# Side-chain swaps in a minibinder for a YtkA-like protein

The target was a YtkA-like domain-containing protein from a Planctomycetota bacterium.

Target sequence: MLLIVFGALASCQSPLPLLRFPSGQAPLNEIFSFEVELVDGPAESVSVNADMPAHGHGMITEPVVIKIDETHYRVDGMMLHMPGYWEIYVEVSRNGQSERFMVPLTLEAWQ

Starting minibinder: MSERYPIIKPSADPRELTVKLPKYFDEEGREELKNGLRILMKNPVYREAAEAYARENGLLEELQ

Predicted complex (target, then binder):
């Protein structure tokens, strides 16, 4: 008797949206764009923001989210203007309900 | 929303730039705005709009 144990269910976490930065990372002290790809199906809308919890303030800019298709969004006008620990928040609305994802990010100081 | 700091809002037309000022726009908020404008001016897409805003609001010389 051969029992095949398939461990394909090792993934227990909610799938985070994929964040794609053109340079491979979020730049410091630049206005930039990045893309969000939804891996868990289409959404009605996506919003993006960021802040630094230790400093009690967010970005100088309010980014603009542009829908490319049902699962791809471009985010323009991001500005991470201080080195240190940031949290990027992605809020995805589906079927009248929203789900908030947090992506931690640390920017190294230059100069 | 931002209750203490200005918020720069880029638009779909990069020649247009909106700034929402806080109710109490103090010196710290003014320095944050100038820093944001300096960063925008380094990007050729936003440079013209940021310079125009700075000129119209008497900030251009302060951005040195």
């Amino acid at each position: 008797m051969l029992l095949i144990v398939f461990g394909a269910l090792a993934s227990c976490q909610s799938p985070l949206p994929l964040l794609r930065f053109p340079s491979g990372q979020a730049p410091l002290n630049e206005i930039f764009s990045f893309e969000v790809e939804l891996v868990d199906g289409p959404a009605e809308s996506v919003s993006v923001n960021a802040d630094m919890p230790a400093h009690g303030h967010g970005m100088i800019t309010e980014p603009v989210v542009i829908k490319i298709d049902e699962t791809h969004y471009r985010v323009d006008g991001m500005m991470l203007h201080m080195p240190g620990y940031w949290e990027i928040y992605v809020e995805v609305s589906r079927n009248g309900q929203s789900e908030r994802f947090m992506v931690p990010l640390t920017l190294e100081a230059w100069q | 929303m931002s209750e203490r700091y200005p918020i720069i809002k880029p638009s779909a037309d990069p020649r247009e730039l909106t700034v929402k000022l806080p109710k109490y726009f103090d010196e710290e908020g003014r320095e944050e705005l100038k820093n944001g404008l300096r960063i925008l001016m380094k990007n050729p897409v936003y440079r013209e709009a940021a310079e125009a805003y700075a000129r119209e609001n008497g900030l251009l010389e302060e951005l040195q």

Every structure and binding outcome described here was computed, and none was measured.

## Leucine in place of Gly36

The first round put leucine in place of Gly36, in the binder's first helix, and the predicted change in binding was a large decrease. Glycine had sat just within reach of the target's Ile60 and Met79. With leucine, the binder could not be placed reliably at all. Glycine has no side chain, so my reading is that the helix lay too close to the target here to take a bulky one.

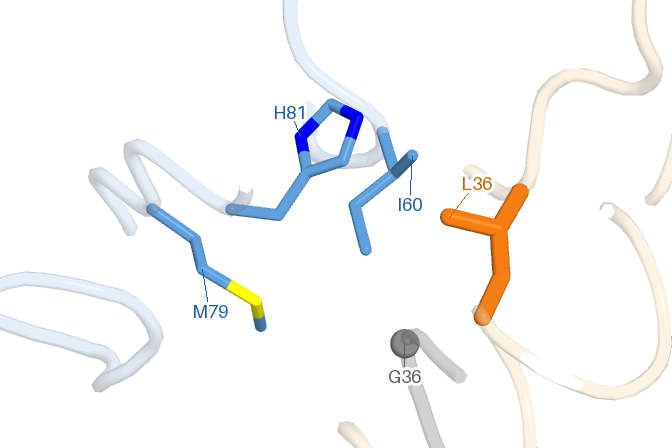
Leucine in place of Gly36 near the target's Ile60, Met79 and His81, with the old side chain gray, the new one orange and target residues blue. Dashes in these pictures mark polar contacts in a single prediction; the text counts only contacts that most of the models share.

## Alanine in place of Glu32

With alanine in place of the binder's Glu32, in the same helix, predicted binding was preserved. Glutamate had made a hydrogen bond to the target's His81, whereas alanine only grazed the target's Ile60. Meanwhile, the binder's Tyr5 picked up a hydrogen bond to His81 and leaned against both residues. Either the glutamate's bond was worth little or the tyrosine compensated. The swap was not kept.

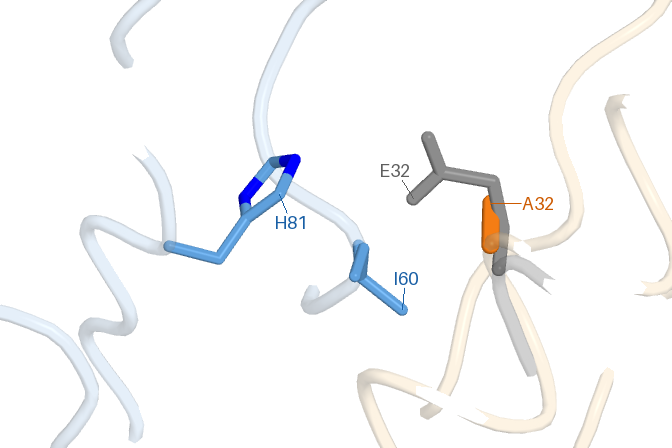
Alanine in place of Glu32, with the target's Ile60 and His81.

## Leucine in place of Glu32

So here's the deal with leucine in place of the binder's Glu32: it was predicted to bind better. The hydrogen bond to the target's His81 gave way to light contact with that histidine and Ile60. Since alanine had brought no gain, removing the charge was apparently not enough, and a larger greasy side chain may have covered this patch better. This became the working design.

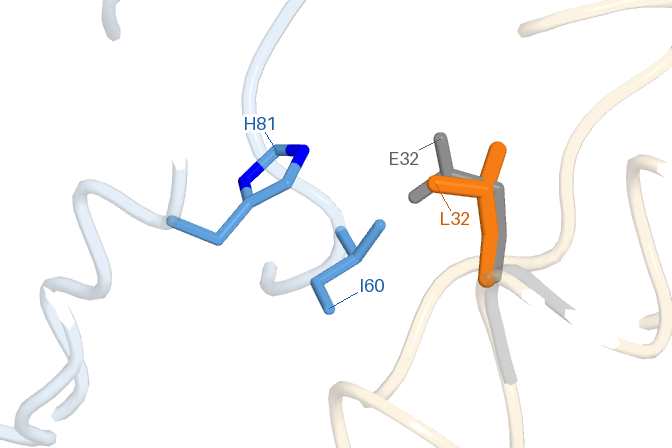
Leucine in place of Glu32, with the target's Ile60 and His81.

## Lysine in place of Ile8

For lysine in place of Ile8, in the binder's first strand, the computed result was a steep drop in binding. Isoleucine had made backbone-to-backbone hydrogen bonds with the target's Ile60 and Glu62 while resting against Thr61. The variant had no dependable bound arrangement. Lysine can make the same backbone bonds, so the trouble probably came from putting a charge where a hydrophobic group had been.

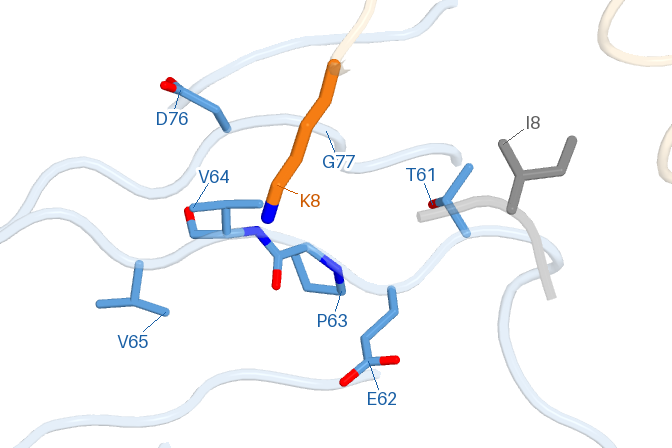
Lysine in place of Ile8, laid onto the earlier pose, with target residues including Thr61, Glu62 and Val64.

## Tryptophan in place of Pro6

Predicted binding was impaired by tryptophan in place of Pro6, in the loop leading into that binder strand. Proline had brushed the target's Ile60. Tryptophan found no consistent partner, and the binder docked differently. Proline restricts the backbone, so it may have mattered more for shaping the loop than for touching the target.

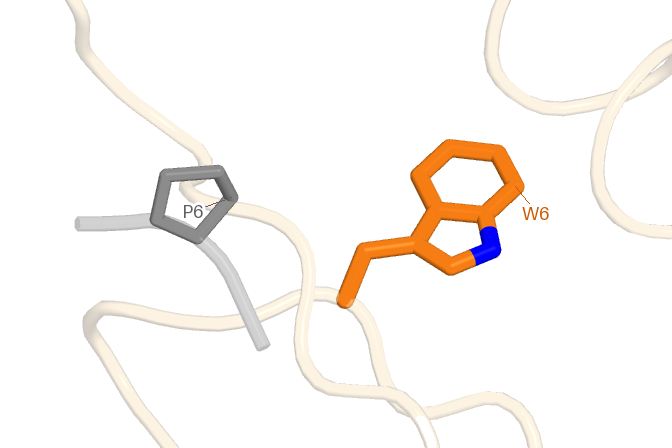
Tryptophan in place of Pro6, with the old binder laid onto the new pose and no target residue near enough to draw.

## Lysine in place of Pro6

With lysine in place of the binder's Pro6, the variant was expected to bind far worse. The slight touch on the target's Ile60 gave way to a complex that could not be modelled with confidence. Two very different side chains had now lost ground here, which pointed again to proline's stiffness.

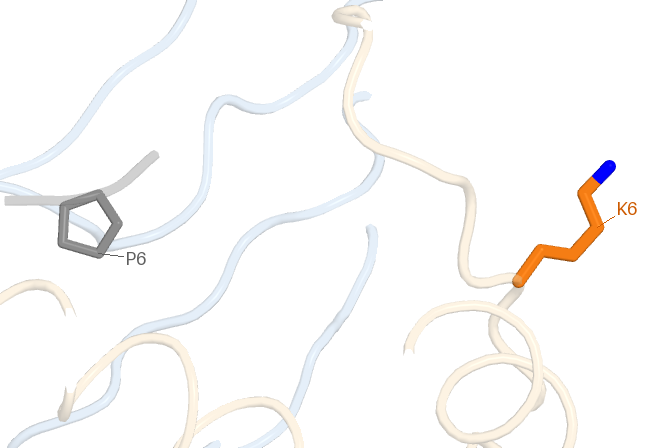
Lysine in place of Pro6, laid onto the earlier pose, with no target residue near enough to draw.

## Phenylalanine in place of Tyr46

The predicted change for phenylalanine in place of Tyr46, in the binder's second helix, was a decrease in binding. Both rings lay against the target's Ile31. Elsewhere, the binder's Ile39 gained contact with the target's His81, while its Ile8 came off the target's Thr61. Only a hydroxyl had been removed, so that group seemed useful, although the contacts did not show how.

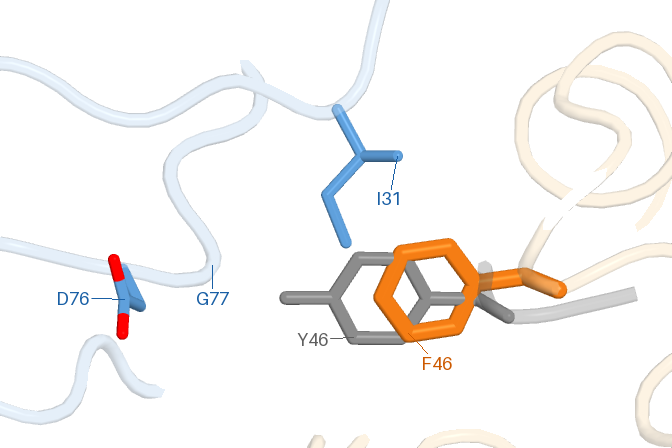
Phenylalanine in place of Tyr46, with the target's Ile31, Asp76 and Gly77.

## Alanine in place of Ile8

Modelled binding was badly impaired with alanine in place of the binder's Ile8. Where isoleucine had paired with the backbone of the target's Ile60 and Glu62 and covered Thr61, no trustworthy docking remained. Alanine is uncharged, so charge could not be the whole story at this position. The strand seemed to need hydrophobic bulk as well.

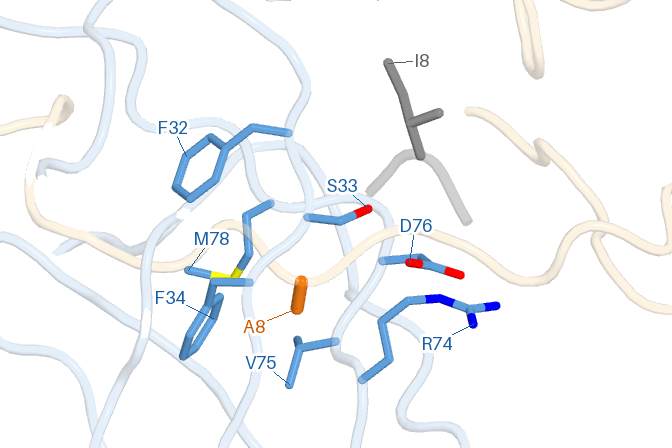
Alanine in place of Ile8, laid onto the earlier pose, with target residues including Phe32, Phe34 and Asp76.

## Asparagine in place of Pro10

Here's how asparagine in place of Pro10, in the binder's first strand, turned out: it was predicted to bind much worse. Proline had lightly touched the target's Glu62, Val64 and Gly77, and asparagine did much the same, with Asp76 replacing Gly77. But the binder shifted. Its Tyr5 left the target's His57, and its Lys42 lost a hydrogen bond to the backbone of the target's Asn29. Those distant losses suggested that proline had helped set the binder's position.

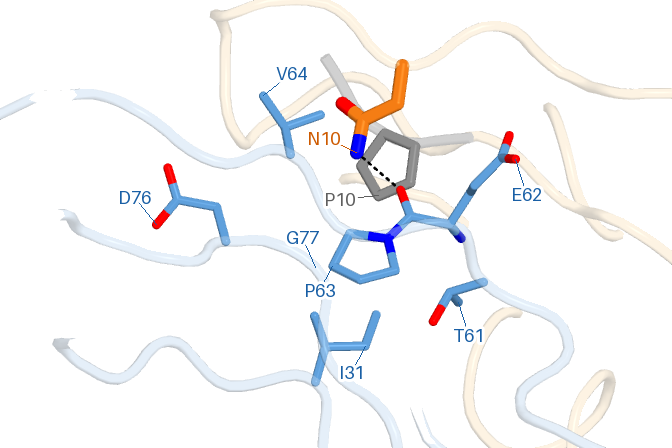
Asparagine in place of Pro10, with target residues including Glu62, Val64, Asp76 and Gly77.

## Valine in place of Gly36

For valine in place of the binder's Gly36, the computed change in binding was a large loss. Valine pressed against the target's Ile60 and Met79, which glycine had only skimmed. However, the binder's Ile8 lost the target's Thr61, and its Lys42 lost the bond to the target's Asn29. As with leucine, added bulk probably acted as a wedge, so closer contact in one place came at a cost in others.

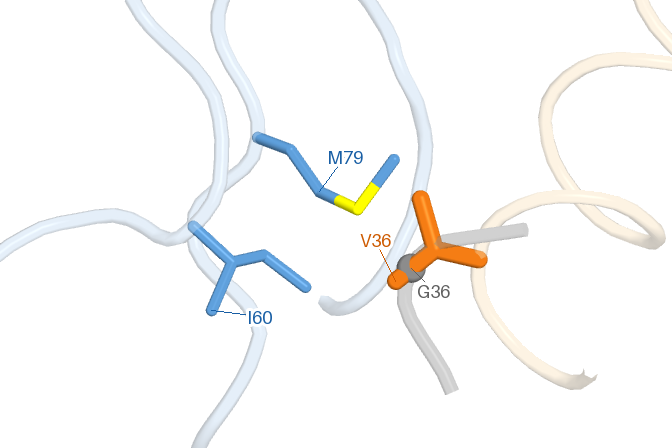
Valine in place of Gly36, with the target's Ile60 and Met79.

## Arginine in place of Pro10

Predicted binding was severely weakened by arginine in place of the binder's Pro10. Proline had sat lightly by the target's Glu62, Val64 and Gly77, but the variant never settled convincingly. You might have expected arginine to pair with that glutamate. Taken with asparagine, the result suggested that a compact, rigid ring suited this spot better than a flexible polar group.

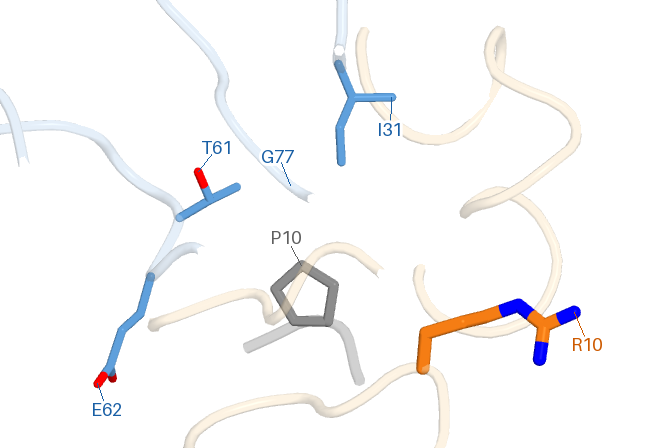
Arginine in place of Pro10, laid onto the earlier pose, with the target's Ile31, Thr61, Glu62 and Gly77.

## Serine in place of Tyr5

The variant with serine in place of Tyr5, in the binder's opening loop, was predicted to bind far worse. Tyrosine had lain against the target's His57, and with serine the binder's placement became uncertain. Serine offers a hydroxyl but has neither the ring nor the reach, so a hydroxyl alone was apparently insufficient.

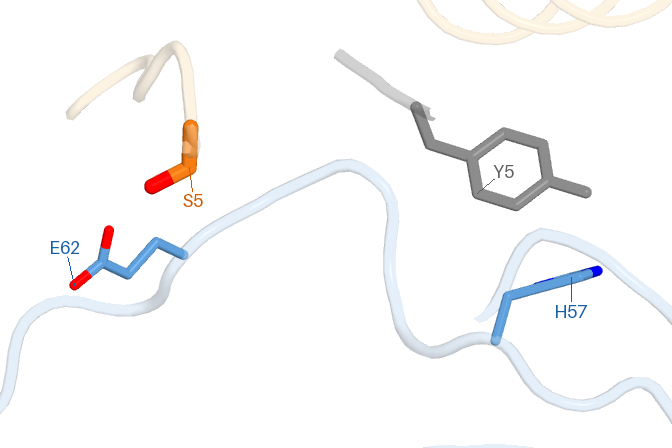
Serine in place of Tyr5, laid onto the earlier pose, with the target's His57 and Glu62.

## Alanine in place of Ile7

The modelled effect of alanine in place of Ile7, in the binder's first strand, was a decrease in binding. Both side chains rested on the target's Glu62, so no partner was lost. Isoleucine buries more surface and favors strand geometry more than alanine does, and either could explain the difference.

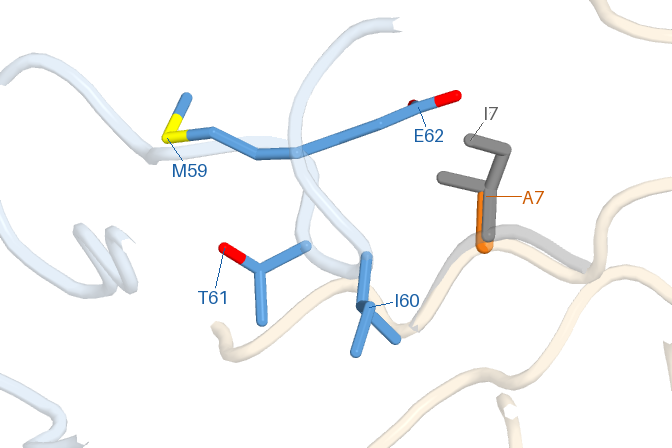
Alanine in place of Ile7, with the target's Met59, Ile60, Thr61 and Glu62.

## Proline in place of Ile8

Expected binding was sharply impaired with proline in place of the binder's Ile8. Isoleucine's backbone bonds to the target's Ile60 and Glu62, and its contact with Thr61, gave way to no credible bound structure. Proline lacks the amide hydrogen such pairing uses, so it probably broke the pairing besides removing bulk.

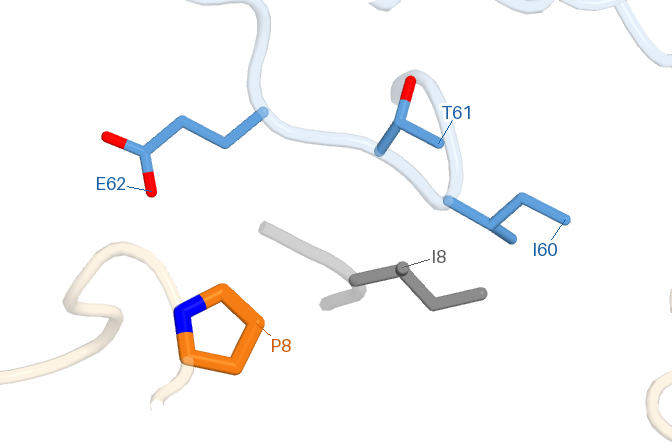
Proline in place of Ile8, laid onto the earlier pose, with the target's Ile60, Thr61 and Glu62.

## Asparagine in place of Tyr46

So what about asparagine in place of the binder's Tyr46? It was predicted to bind much worse. Firm contact with the target's Ile31 dwindled to a graze, and the binder's Ile39 again reached the target's His81 without making up for it. Phenylalanine had cost less, which suggested that the ring did much of the work and the hydroxyl added to it.

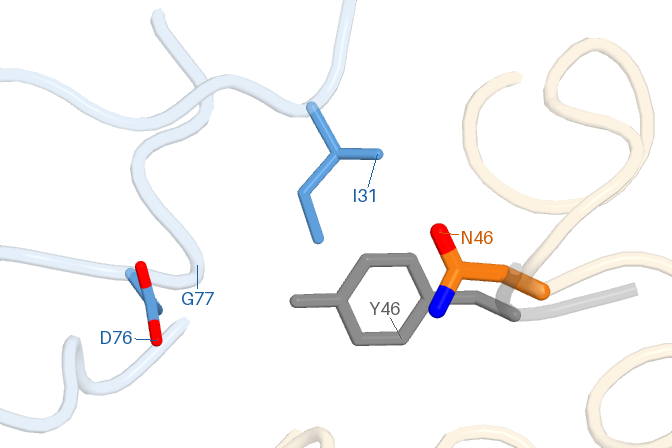
Asparagine in place of Tyr46, with the target's Ile31, Asp76 and Gly77.

## Methionine in place of Leu40

The predicted change for methionine in place of Leu40, in the binder's first helix, was an increase in binding. Leucine had contacted the target's Ile31 and Met79, while methionine kept only Ile31. Yet the binder's Tyr46 gained a hydrogen bond to the backbone of the target's Gly77. Perhaps the unbranched, flexible methionine let its neighbors settle more closely. The swap joined Leu32 in the working design.

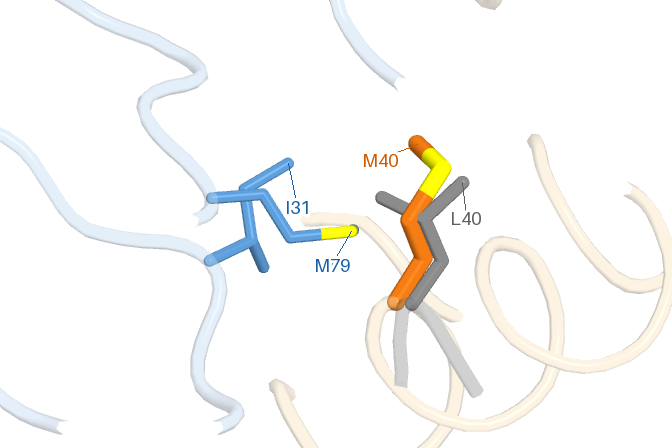
Methionine in place of Leu40, with the target's Ile31 and Met79.

## Alanine in place of Pro14

Predicted binding was improved by alanine in place of Pro14, in a binder loop. Neither residue touched the target consistently, and the only contact change was that the binder's Ile8 eased off the target's Ile60. The contacts did not explain the gain, though a freer loop may have helped. This swap also went into the working design.

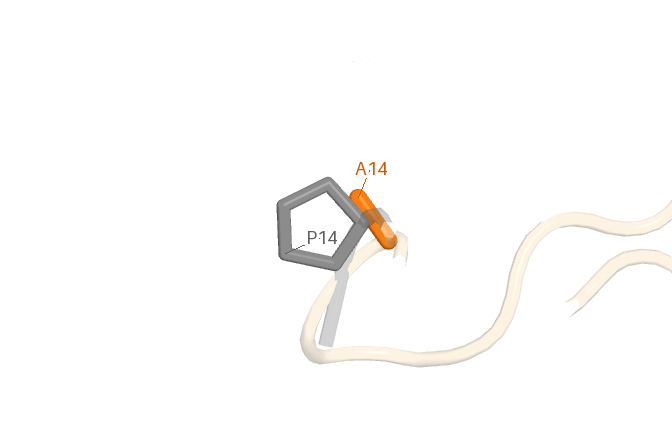
Alanine in place of Pro14, with no target residue near enough to draw.

## Phenylalanine in place of Tyr5

Here's the deal with phenylalanine in place of the binder's Tyr5: it was expected to bind far worse. The ring kept the target's His57 and added Ile60. The binder's Leu32, Leu33 and Asn35 also gained the target's Met82, Ile60 and Asn29, respectively.

But the binder's strand loosened. Its Ile8 lost the target's Thr61 and the backbone bond to Glu62, and its Lys9 no longer lay against that glutamate. New contacts apparently could not replace the strand pairing. Together with serine, this suggested that position 5 needed both ring and hydroxyl.

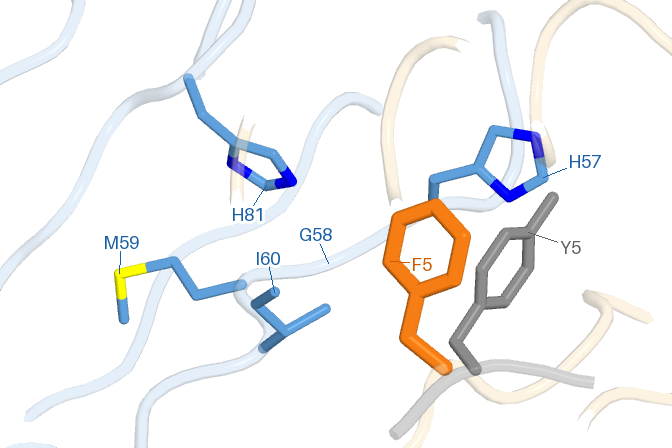
Phenylalanine in place of Tyr5, with target residues including His57, Ile60 and His81.

## Phenylalanine in place of Ile8

For phenylalanine in place of the binder's Ile8, the computed change in binding was essentially none. The backbone bonds to the target's Ile60 and Glu62 survived, and the side chain moved from Thr61 to Ile60. The binder's Tyr5 gained the target's Met59 and His81, its Pro6 gained Thr61, and its Ile7 lost Glu62. Unlike lysine, alanine and proline, phenylalanine offered both hydrophobic bulk and an ordinary backbone, which probably explained the tolerance. The swap was not kept.

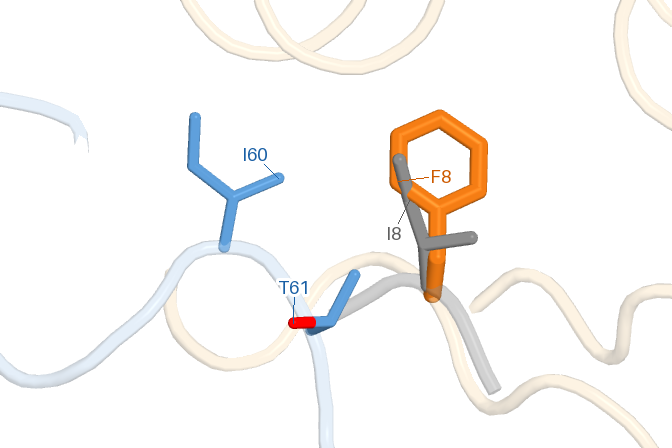
Phenylalanine in place of Ile8, with the target's Ile60 and Thr61.

## What this target wanted from a binder

The best design carried leucine in place of Glu32, methionine in place of Leu40 and alanine in place of Pro14. It was predicted to bind far better than the starting design, with a confidently modelled interface.

Final minibinder: MSERYPIIKPSADARELTVKLPKYFDEEGRELLKNGLRIMMKNPVYREAAEAYARENGLLEELQ

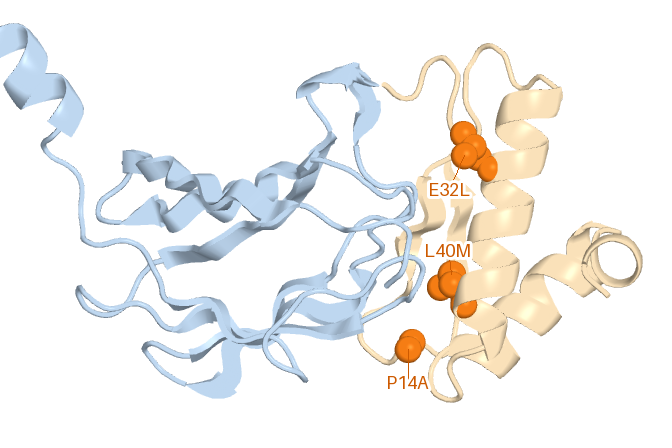
The whole final complex, with the target pale blue, the binder pale orange and the side chains that differ from the start as orange spheres.

First, the predictions favored a binder strand paired with the backbone of the target's Ile60 and Glu62. That called for a large hydrophobic residue at binder position 8, either isoleucine or phenylalanine. Beside it, Ile7 rested on the target's Glu62, and Lys9 formed a salt bridge with it. The binder's prolines at 6 and 10 were preferred to every replacement tried, as was Tyr5, which joined Met1 against the target's His57.

Second, they favored hydrophobic cover around the target's Ile31 and Met79. The binder's Met40, Asn43 and Tyr46 gathered on Ile31, with Asn43 bonding to its backbone and Tyr46 to that of the target's Gly77. The binder's Ile39 lay across the target's Asn29, Glu30 and Met79. Leucine was preferred at binder position 32 and, away from the interface, alanine at 14.

Finally, the predictions argued against bulk at the binder's Gly36, against a small, charged or proline residue at position 8, and against stripping the ring or hydroxyl from Tyr5 or Tyr46. Extra contacts were no bargain when they came with a loosened strand.